Side-chain substitutions in a nanobody against a cyanobacterial YCII-related protein

A site that mixes exposed hydrocarbon with charged and hydrogen-bonding groups sets a binder two competing tasks: to cover the nonpolar surface, and to compensate the polar groups for the water they lose. The site considered here, on a YCII-related domain-containing protein from Cyanophyceae, is of this kind, and the binder is a nanobody of 118 residues. All structures and binding outcomes described are computed predictions, not experimental measurements.

Target sequence: MTVDWGLLTGRQGDKGKHQLPNTKHPTPKDKYQMPKYVLLGSYCEDVLEKRAPYRQAHLDGLAKQKESGVLITIGPTKDVTKVFGIYEADDEATVRQLIENDPYWQNGIWTEYSIQEWIQAI

Starting nanobody: EVQLVESGGGLVQPGRSLTLSCAASGYSIEFDIMGWYRQAPGKQRELVAAILGDDIYYADSVKGRFTISRDNAKNSIYLQMNSLRPEDTALYYCAQILLGPRGRDIVWGQGTQVTVSS

Predicted complex (target, then binder):
Amino acid sequence: MTVDWGLLTGRQGDKGKHQLPNTKHPTPKDKYQMPKYVLLGSYCEDVLEKRAPYRQAHLDGLAKQKESGVLITIGPTKDVTKVFGIYEADDEATVRQLIENDPYWQNGIWTEYSIQEWIQAI
Amino acid sequence: EVQLVESGGGLVQPGRSLTLSCAASGYSIEFDIMGWYRQAPGKQRELVAAILGDDIYYADSVKGRFTISRDNAKNSIYLQMNSLRPEDTALYYCAQILLGPRGRDIVWGQGTQVTVSS
């Protein structure tokens, strides 16, 4: 089971236009910064051949994620053995769902990954 | 941006069946989360069914009666609605469900009306 339907069916992030709900929740609004996450993952062997059927769909998905602002940057190491990416989202579960829904994860192009919350110094 | 066009709505008697279709254009939906929402008069829009690959969600109110499917060759999803009841009367929307930094971002179709009445 690769989709957290609770994440997708619940009241996550509110996209309401200008009817802001009462947000009296003791959050330091003036200092809130949306968390950033670092992806480090591994590619399969023979990646250039094996990824070919999925590559366009993968890139299309990344473009959507970048346009939405959830993906800051991503790419492989030069030898195409590792992927590194930086994400921005309210919680880690969103990032995990994006990675696990990716065609590369679904089809074994990415074989391992980790996510760690990251603090941007500069 | 994907464009979604629903079809297949209509007036049917209780106990009958309908198939809704949603054709996507502009982009392939093969690896996207796609779904059907419905909005009955005076109620909030609710997710009825959703699909990604082989992973499928159904709302409890339709489980066992409705079936979502995808045809990648036609870049389309479908909703087979069996054993229809008057409470299934609603405007049905095809949707692409995206995840953004603050949660779901949904791309909507225009909707197709389903009316179940004696």
């Amino acid at each position: 089971m690769t989709v957290d339907w609770g994440l997708l069916t619940g009241r996550q992030g509110d996209k309401g236009k200008h009817q802001l709900p009462n947000t009296k929740h003791p959050t330091p609004k003036d200092k809130y910064q949306m968390p950033k996450y670092v992806l480090l993952g591994s590619y399969c062997e023979d990646v250039l051949e094996k990824r070919a059927p999925y590559r366009q769909a993968h890139l299309d998905g990344l473009a959507k994620q970048k346009e939405s602002g959830v993906l800051i940057t991503i790419g492989p190491t030069k030898d195409v053995t590792k992927v590194f990416g930086i994400y921005e989202a309210d919680d880690e579960a969103t990032v995990r769902q994006l990675i696990e829904n990716d065609p590369y994860w679904q089809n074994g192009i990415w074989t391992e990954y980790s996510i760690q919350e990251w603090i941007q110094a500069i | 941006e994907v464009q979604l066009v629903e079809s297949g709505g209509g007036l049917v008697q209780p106990g009958r069946s309908l198939t809704l279709s949603c054709a996507a254009s502009g982009y392939s939906i093969e690896f996207d989360i796609m779904g059907w929402y419905r909005q009955a008069p005076g109620k909030q829009r609710e997710l009825v069914a959703a699909i990604l690959g082989d992973d499928i969600y159904y709302a409890d109110s339709v489980k066992g009666r409705f079936t979502i499917s995808r045809d990648n060759a036609k870049n389309s999803i479908y909703l087979q609605m069996n054993s229809l009841r008057p409470e299934d009367t609603a405007l049905y929307y095809c949707a692409q469900i995206l995840l953004g930094p603050r949660g779901r971002d949904i791309v909507w179709g225009q909707g197709t009306q389903v009316t179940v009445s004696s």

The starting design uses all three complementarity-determining regions (CDRs). In CDR1, Phe31 lies against target Ala57 and Pro103, Asp32 forms a salt bridge with target Lys64, and Ile33 meets target Trp5 and Leu8. CDR2 gathers around target Val3 and Trp5, while CDR3 stretches from target Leu8 to Met34 and Asp90. Each mutant is made from the current lead, initially this starting design, and its substitutions are carried forward only if it outranks that lead.

In the R102N mutant, the binder's predicted hold on the target is much weaker. Arg102, in CDR3, rests against target Met34, and with asparagine there the nanobody has no reliable placement. The short, polar amide probably cannot supply the surface that the long arginine side chain offers to the methionine.

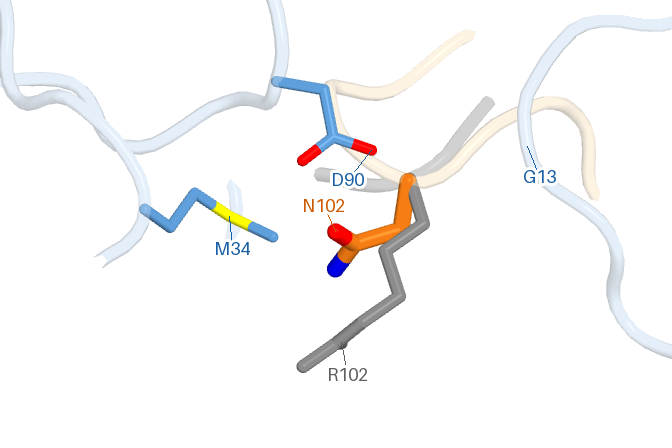
R102N laid onto the earlier design's pose, with the old side chain in gray, the new one in orange, and target Gly13, Met34 and Asp90 in blue. Only one of the repeated predictions is pictured each time, with dashes for its possible hydrogen bonds; the discussion ignores those that don't recur across predictions.

Computed binding after I56L is on par with that of the current lead, so Ile56 stays. This CDR2 residue only grazes target Trp5, as does the leucine that replaces it. Moving the branch point of a side chain so little involved in the interface presumably changes little.

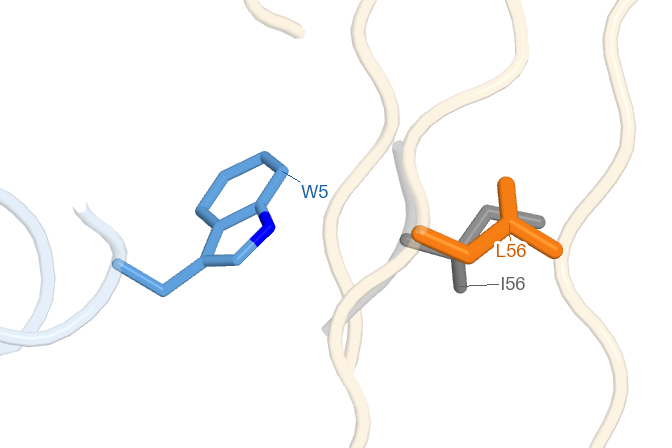
I56L beside target Trp5.

D55V is predicted to weaken binding. Asp55, in CDR2, lies against target Val3 and Trp5, hydrogen bonding to the backbone of the first and also to the second. The valine side chain can form no hydrogen bonds, which may be why the mutant's position on the target becomes uncertain.

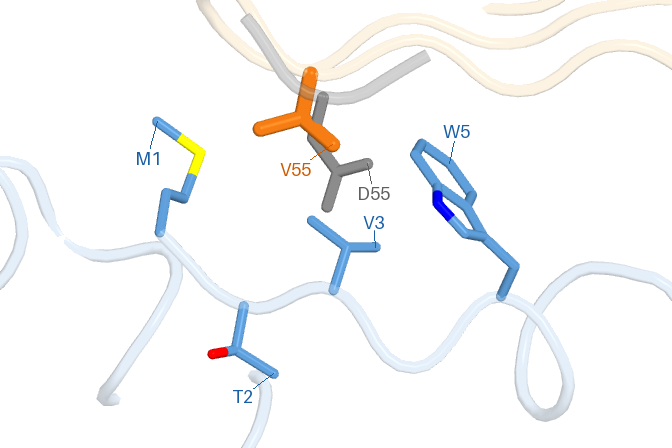
D55V with target Met1, Thr2, Val3 and Trp5.

Set against the current lead, D32Y/D55N/Y57K is expected to bind far more weakly. It removes the charge that pairs binder Asp32 with target Lys64, alters the hydrogen-bonding group at binder position 55, and takes away the CDR2 tyrosine that covers target Trp5 and Thr9. No dependable complex emerges, and the loss cannot be apportioned among the substitutions.

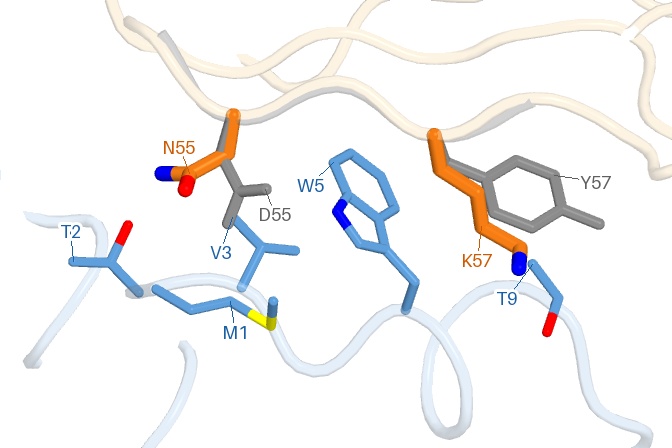
D55N and Y57K laid onto the earlier design's pose, near target Val3, Trp5 and Thr9.

The modelled effect of Y57D is to leave binding about as it is, and the lead keeps Tyr57. Aspartate still touches target Trp5, but trades the tyrosine's contact with target Thr9 for a salt bridge to Arg11. Elsewhere, binder Tyr27, Leu47 and Leu52 gain packing, while Ile33 leaves target Trp5, and binder Asp55 and Arg104 lose their hydrogen bonds to the target backbone. The gains and losses appear to cancel.

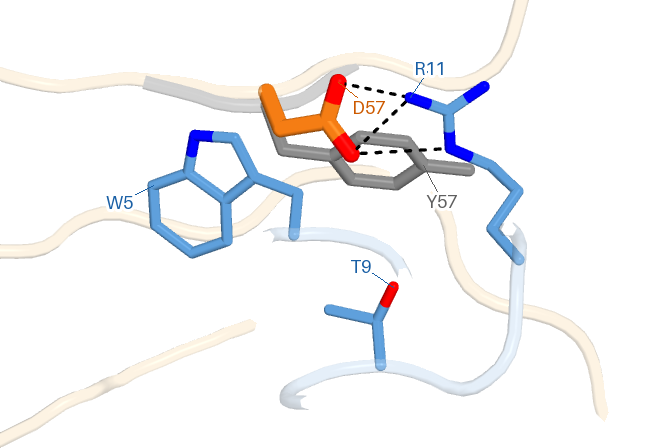
Y57D with target Trp5, Thr9 and Arg11.

In the L99I/R102G/R104I mutant, the computed hold on the target is weaker. All three positions lie in CDR3, where Leu99 contacts target Leu8, Gln97 and Leu98, and the two arginines contact target Met34 and Leu8 respectively. Two beta-branched residues and a flexible glycine could reshape the loop, but the mutant is placed too uncertainly to show which contacts survive.

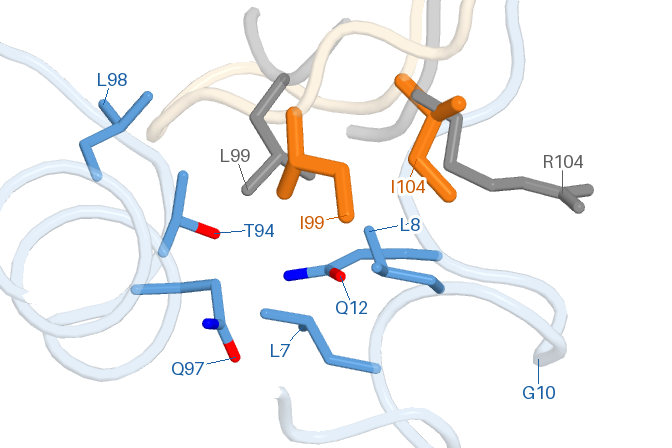
L99I and R104I laid onto the earlier design's pose, near target Leu7, Leu8, Gln97 and Leu98.

Predicted binding after R102Y roughly matches that of the current lead, which retains Arg102. Tyrosine preserves the contact with target Met34, and binder Tyr27 and Leu47 pick up target Lys64 and Thr9 respectively. Taken with R102N, this suggests that position 102 needs a side chain large enough to cover the methionine, and that the positive charge is dispensable.

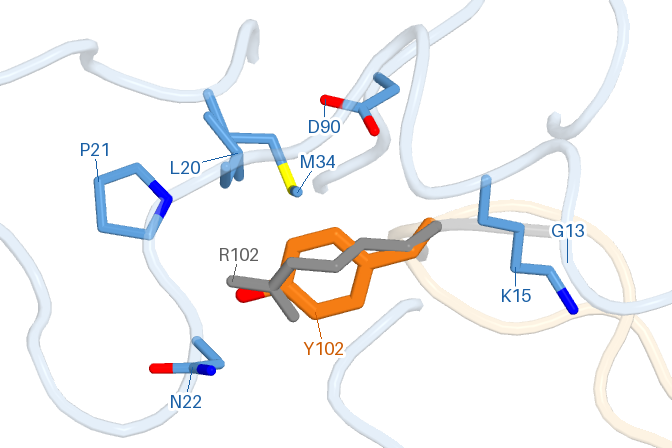
R102Y among target residues including Leu20, Pro21, Met34 and Asp90.

D55N weakens modelled binding, and the mutant settles into no well-defined complex. Asparagine is nearly the same shape as aspartate, but it is neutral and replaces an accepting oxygen with a donating amide nitrogen. The fit against target Val3 and Trp5 therefore seems to depend on the carboxylate itself.

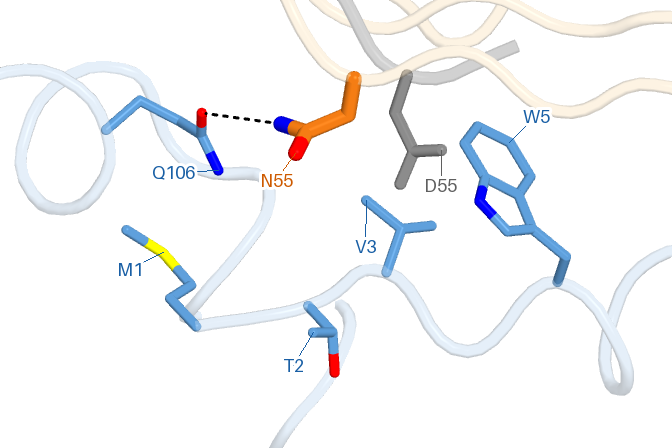
D55N with target Thr2, Val3, Trp5 and Gln106.

Compared with the current lead, P101Y is predicted to bind much more weakly. Pro101, in CDR3, nestles among target Met34, Ser68, Gly69 and Val70, and its backbone hydrogen bonds to that of target Asp90. The tyrosine mutant cannot be positioned with confidence, perhaps because a broad, rigid ring fits poorly where the two backbones approach so closely.

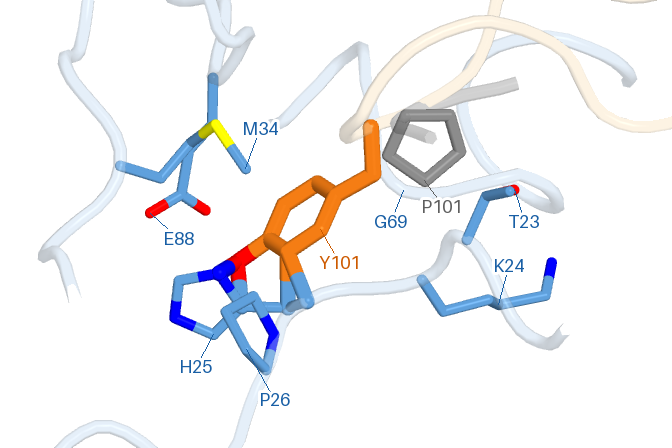
P101Y among target residues including His25, Met34, Gly69 and Glu88.

The expected effect of R104D is to weaken binding greatly. Arg104, in CDR3, lies along target Leu8 and donates a hydrogen bond to its backbone. An aspartate side chain cannot donate that bond and would bring a charge close to the leucine with little hydrocarbon to cover it. That mismatch is a plausible cause, although there is no trustworthy structure of the mutant complex to confirm it.

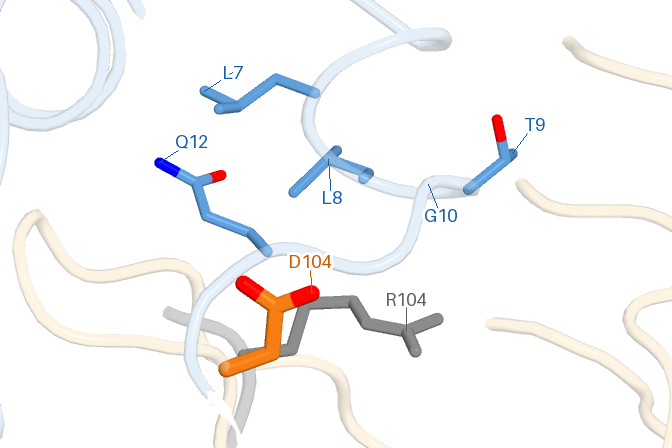
R104D laid onto the earlier design's pose, near target Leu7, Leu8, Thr9 and Gln12.

In the P101S mutant, the predicted hold on the target is far weaker, and the binding geometry is unresolved. Serine is small, so crowding cannot be the only way to lose binding at this position. It probably offers too little nonpolar surface to target Met34 and Val70, and it releases proline's restraint on the loop without adding anything in return.

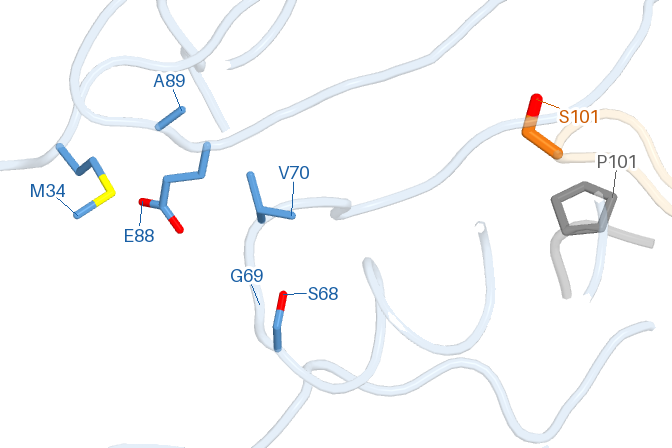
P101S with target Met34, Ser68, Gly69, Val70 and Glu88.

Computed binding after D55F is far worse than that of the current lead. The phenyl ring cannot reproduce the aspartate's hydrogen bonds to target Val3 and Trp5, and no convincing arrangement of the complex is found. The penalty exceeds those for valine and asparagine, which suggests that bulk compounds the loss of the carboxylate.

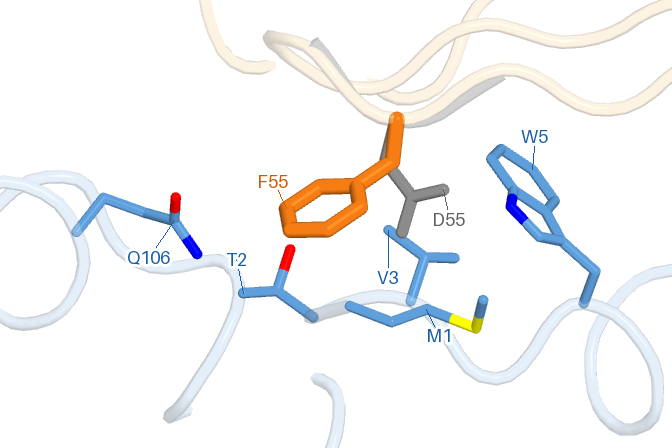
D55F laid onto the earlier design's pose, near target Thr2, Val3, Trp5 and Gln106.

F31Y improves predicted binding, and this mutant becomes the current lead. The CDR1 ring stays against target Ala57 and Pro103, while the added hydroxyl forms a hydrogen bond with target Asn107. The gain most likely comes from reaching a polar partner at the edge of a nonpolar patch without giving up the existing packing.

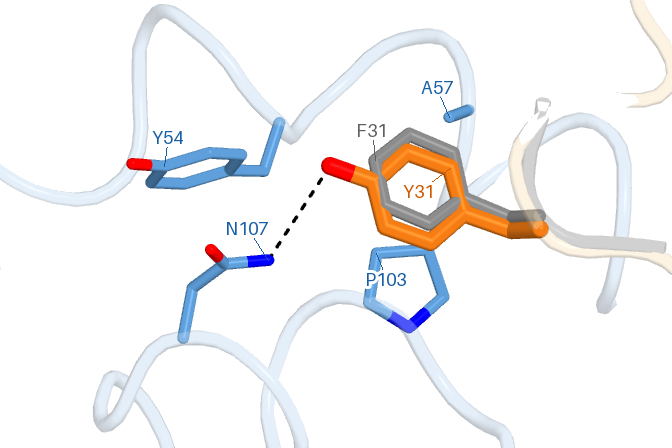
F31Y with target Tyr54, Ala57, Pro103 and Asn107.

Relative to this new lead, L52W is expected to bind more weakly. Leu52, in CDR2, here touches target Met1, Val3 and Asn101. Tryptophan keeps the last two and exchanges target Met1 for Glu100, while binder Tyr27 gains target Lys64. The indole may be too large or poorly suited to an acidic neighbor, but the contacts do not clearly explain the loss.

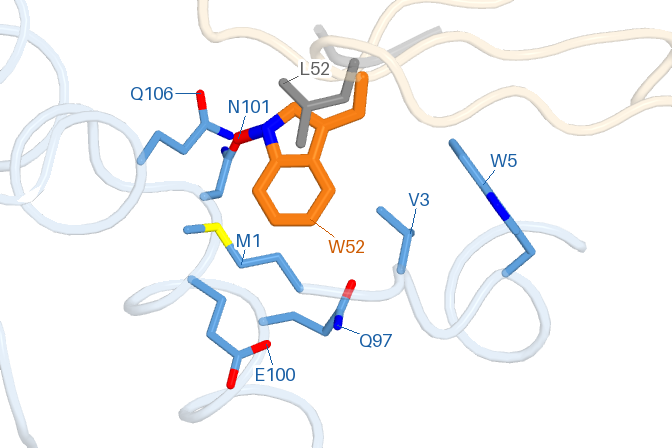
L52W among target residues including Met1, Val3, Glu100 and Asn101.

The computed effect of L52K/D55M/R104S is to weaken binding. Binder Lys52 forms salt bridges with target Asp90 and Asp91 and a hydrogen bond with Thr94, but binder Met55 lacks the aspartate's hydrogen bonds, and Ser104 gives up target Leu8. The whole nanobody shifts, gaining contacts through its Glu1, Tyr27 and Ser28 while its Tyr31 parts from target Ala57, Pro103 and Asn107. The new charge pairs apparently do not repay what is lost.

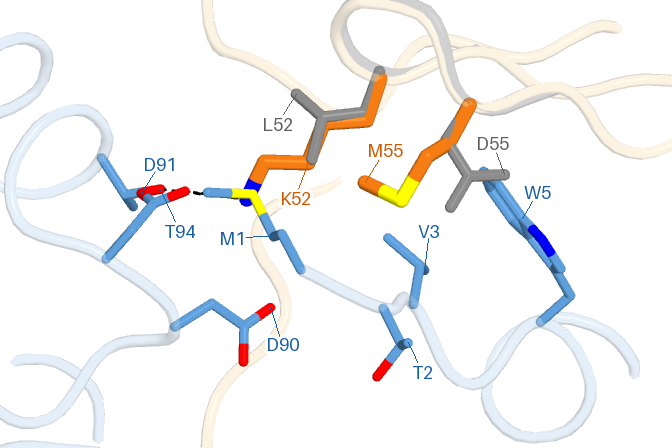
L52K and D55M, with the old binder laid onto the new pose, near target Val3, Trp5, Asp90, Asp91 and Thr94.

In the R104L mutant, the modelled hold on the target is much stronger, and Leu104 joins Tyr31 in the current lead. Leucine forfeits the arginine's hydrogen bond to the backbone of target Leu8 but still lies against that residue. Binder Ile97 and framework Leu47 now contact it too, although binder Leu99 no longer does. A hydrophobic cluster around the target leucine seems to be worth more than the hydrogen bond, in keeping with the poor result for aspartate here.

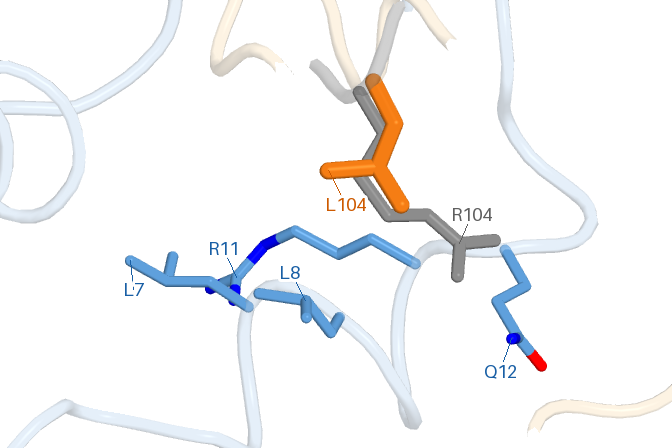
R104L with target Leu7, Leu8, Arg11 and Gln12.

Predicted binding after G100K is worse than that of the current lead. Gly100, in CDR3, only brushes target Ser68, Val70 and Thr94, and lysine adds no more than a glancing contact with target Arg11. Its neighbors adjust: binder Leu99 reaches target Thr94, binder Arg102 forms a salt bridge with target Asp90, and binder Pro101 loses target Ser68. Glycine may permit a loop conformation that a side chain strains.

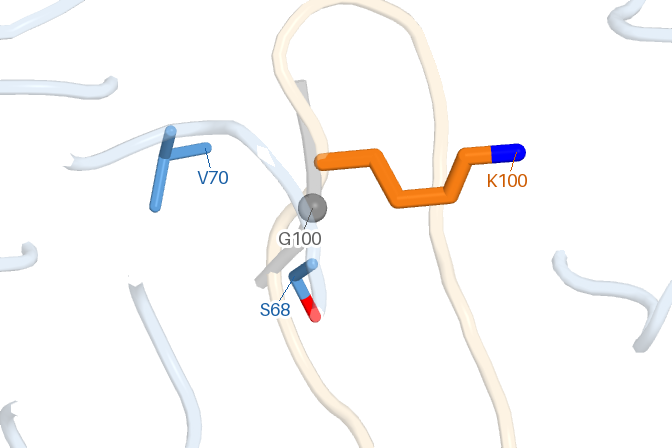
G100K beside target Ser68 and Val70.

Y27F/L52F/P101R is predicted to improve binding, and all three substitutions pass into the current lead. Binder Arg101 loses target Ser68 but keeps the contacts with Met34, Gly69 and Val70 and the backbone hydrogen bond to Asp90, adding a salt bridge to target Glu88. Unlike tyrosine or serine, it combines a flexible hydrocarbon stem with a charged tip. Binder Phe52 retains target Val3 and Asn101 and exchanges Met1 for Gln106, while Phe27, in CDR1, skims target Lys64 where tyrosine skimmed Asp60. The salt bridge is an attractive explanation, but no mutant isolates any of these substitutions.

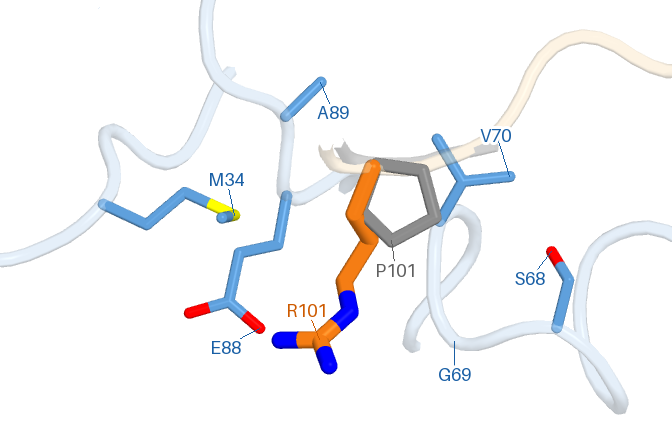
P101R with target Met34, Ser68, Gly69, Val70 and Glu88.

Against the current lead, I56T/L99I/L104T is expected to bind far more weakly. Binder Thr56 gains a backbone hydrogen bond with target Trp5, and binder Ile99 keeps target Gln97 and Leu98 while moving from Leu7 to Leu8. Binder Thr104 still touches target Leu8, but binder Leu47 and Ile97 withdraw from it, and Asp55 loses its packing against target Val3. A smaller, more polar residue at position 104 may undo the hydrophobic cluster, though the other substitutions could share the blame.

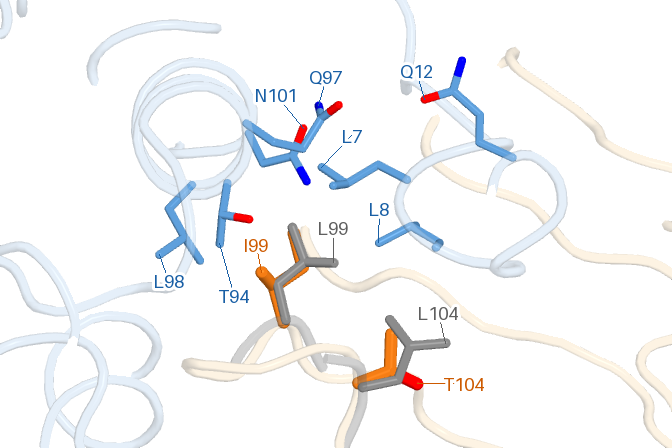
L99I and L104T among target residues including Leu7, Leu8, Gln97 and Leu98.

The best design overall is therefore Y27F/F31Y/L52F/P101R/R104L. It is predicted to bind far better than the starting nanobody, and its interface is modelled with confidence.

Final nanobody: EVQLVESGGGLVQPGRSLTLSCAASGFSIEYDIMGWYRQAPGKQRELVAAIFGDDIYYADSVKGRFTISRDNAKNSIYLQMNSLRPEDTALYYCAQILLGRRGLDIVWGQGTQVTVSS

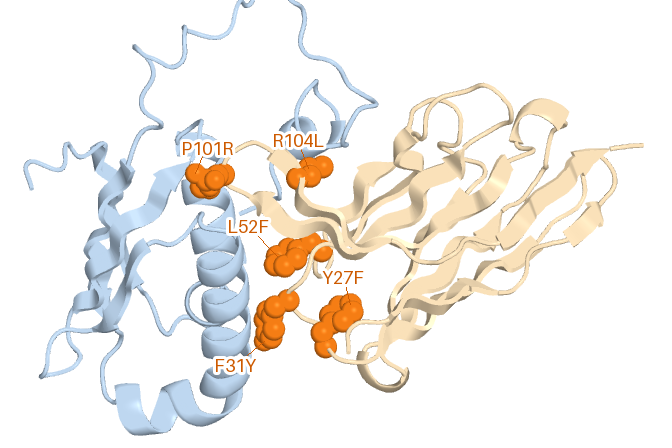
The final complex, with the target in pale blue, the binder in pale orange, and the side chains that differ from the start as orange spheres.

The predictions favor a binder that encloses target Trp5 and Leu8 in nonpolar side chains. Binder Ile33, Ala50 and Tyr57 meet the tryptophan, and Ile33, Leu47, Ile97 and Leu104 surround the leucine, with Leu104 giving the largest computed gain. Beside this hydrophobic surface they favor specifically placed polar groups: a carboxylate at binder position 55 for target Val3 and Trp5, and a tyrosine at 31 that both packs and reaches target Asn107. The salt bridge from binder Asp32 to target Lys64 persists, although it is never tested alone.

In CDR3, the favored residues are glycine at 100, proline or arginine at 101, and a large side chain such as arginine or tyrosine at 102 to cover target Met34. Binder position 52 accommodates leucine or phenylalanine, though Phe52 and Arg101 are supported only in combination, and positions 56 and 57 tolerate the single substitutions tried. The predictions argue against replacing binder Asp55, against tryptophan at 52, lysine at 100 and tyrosine or serine at 101, and against short polar side chains at 102 or 104, where the target presents a methionine and a leucine to be covered.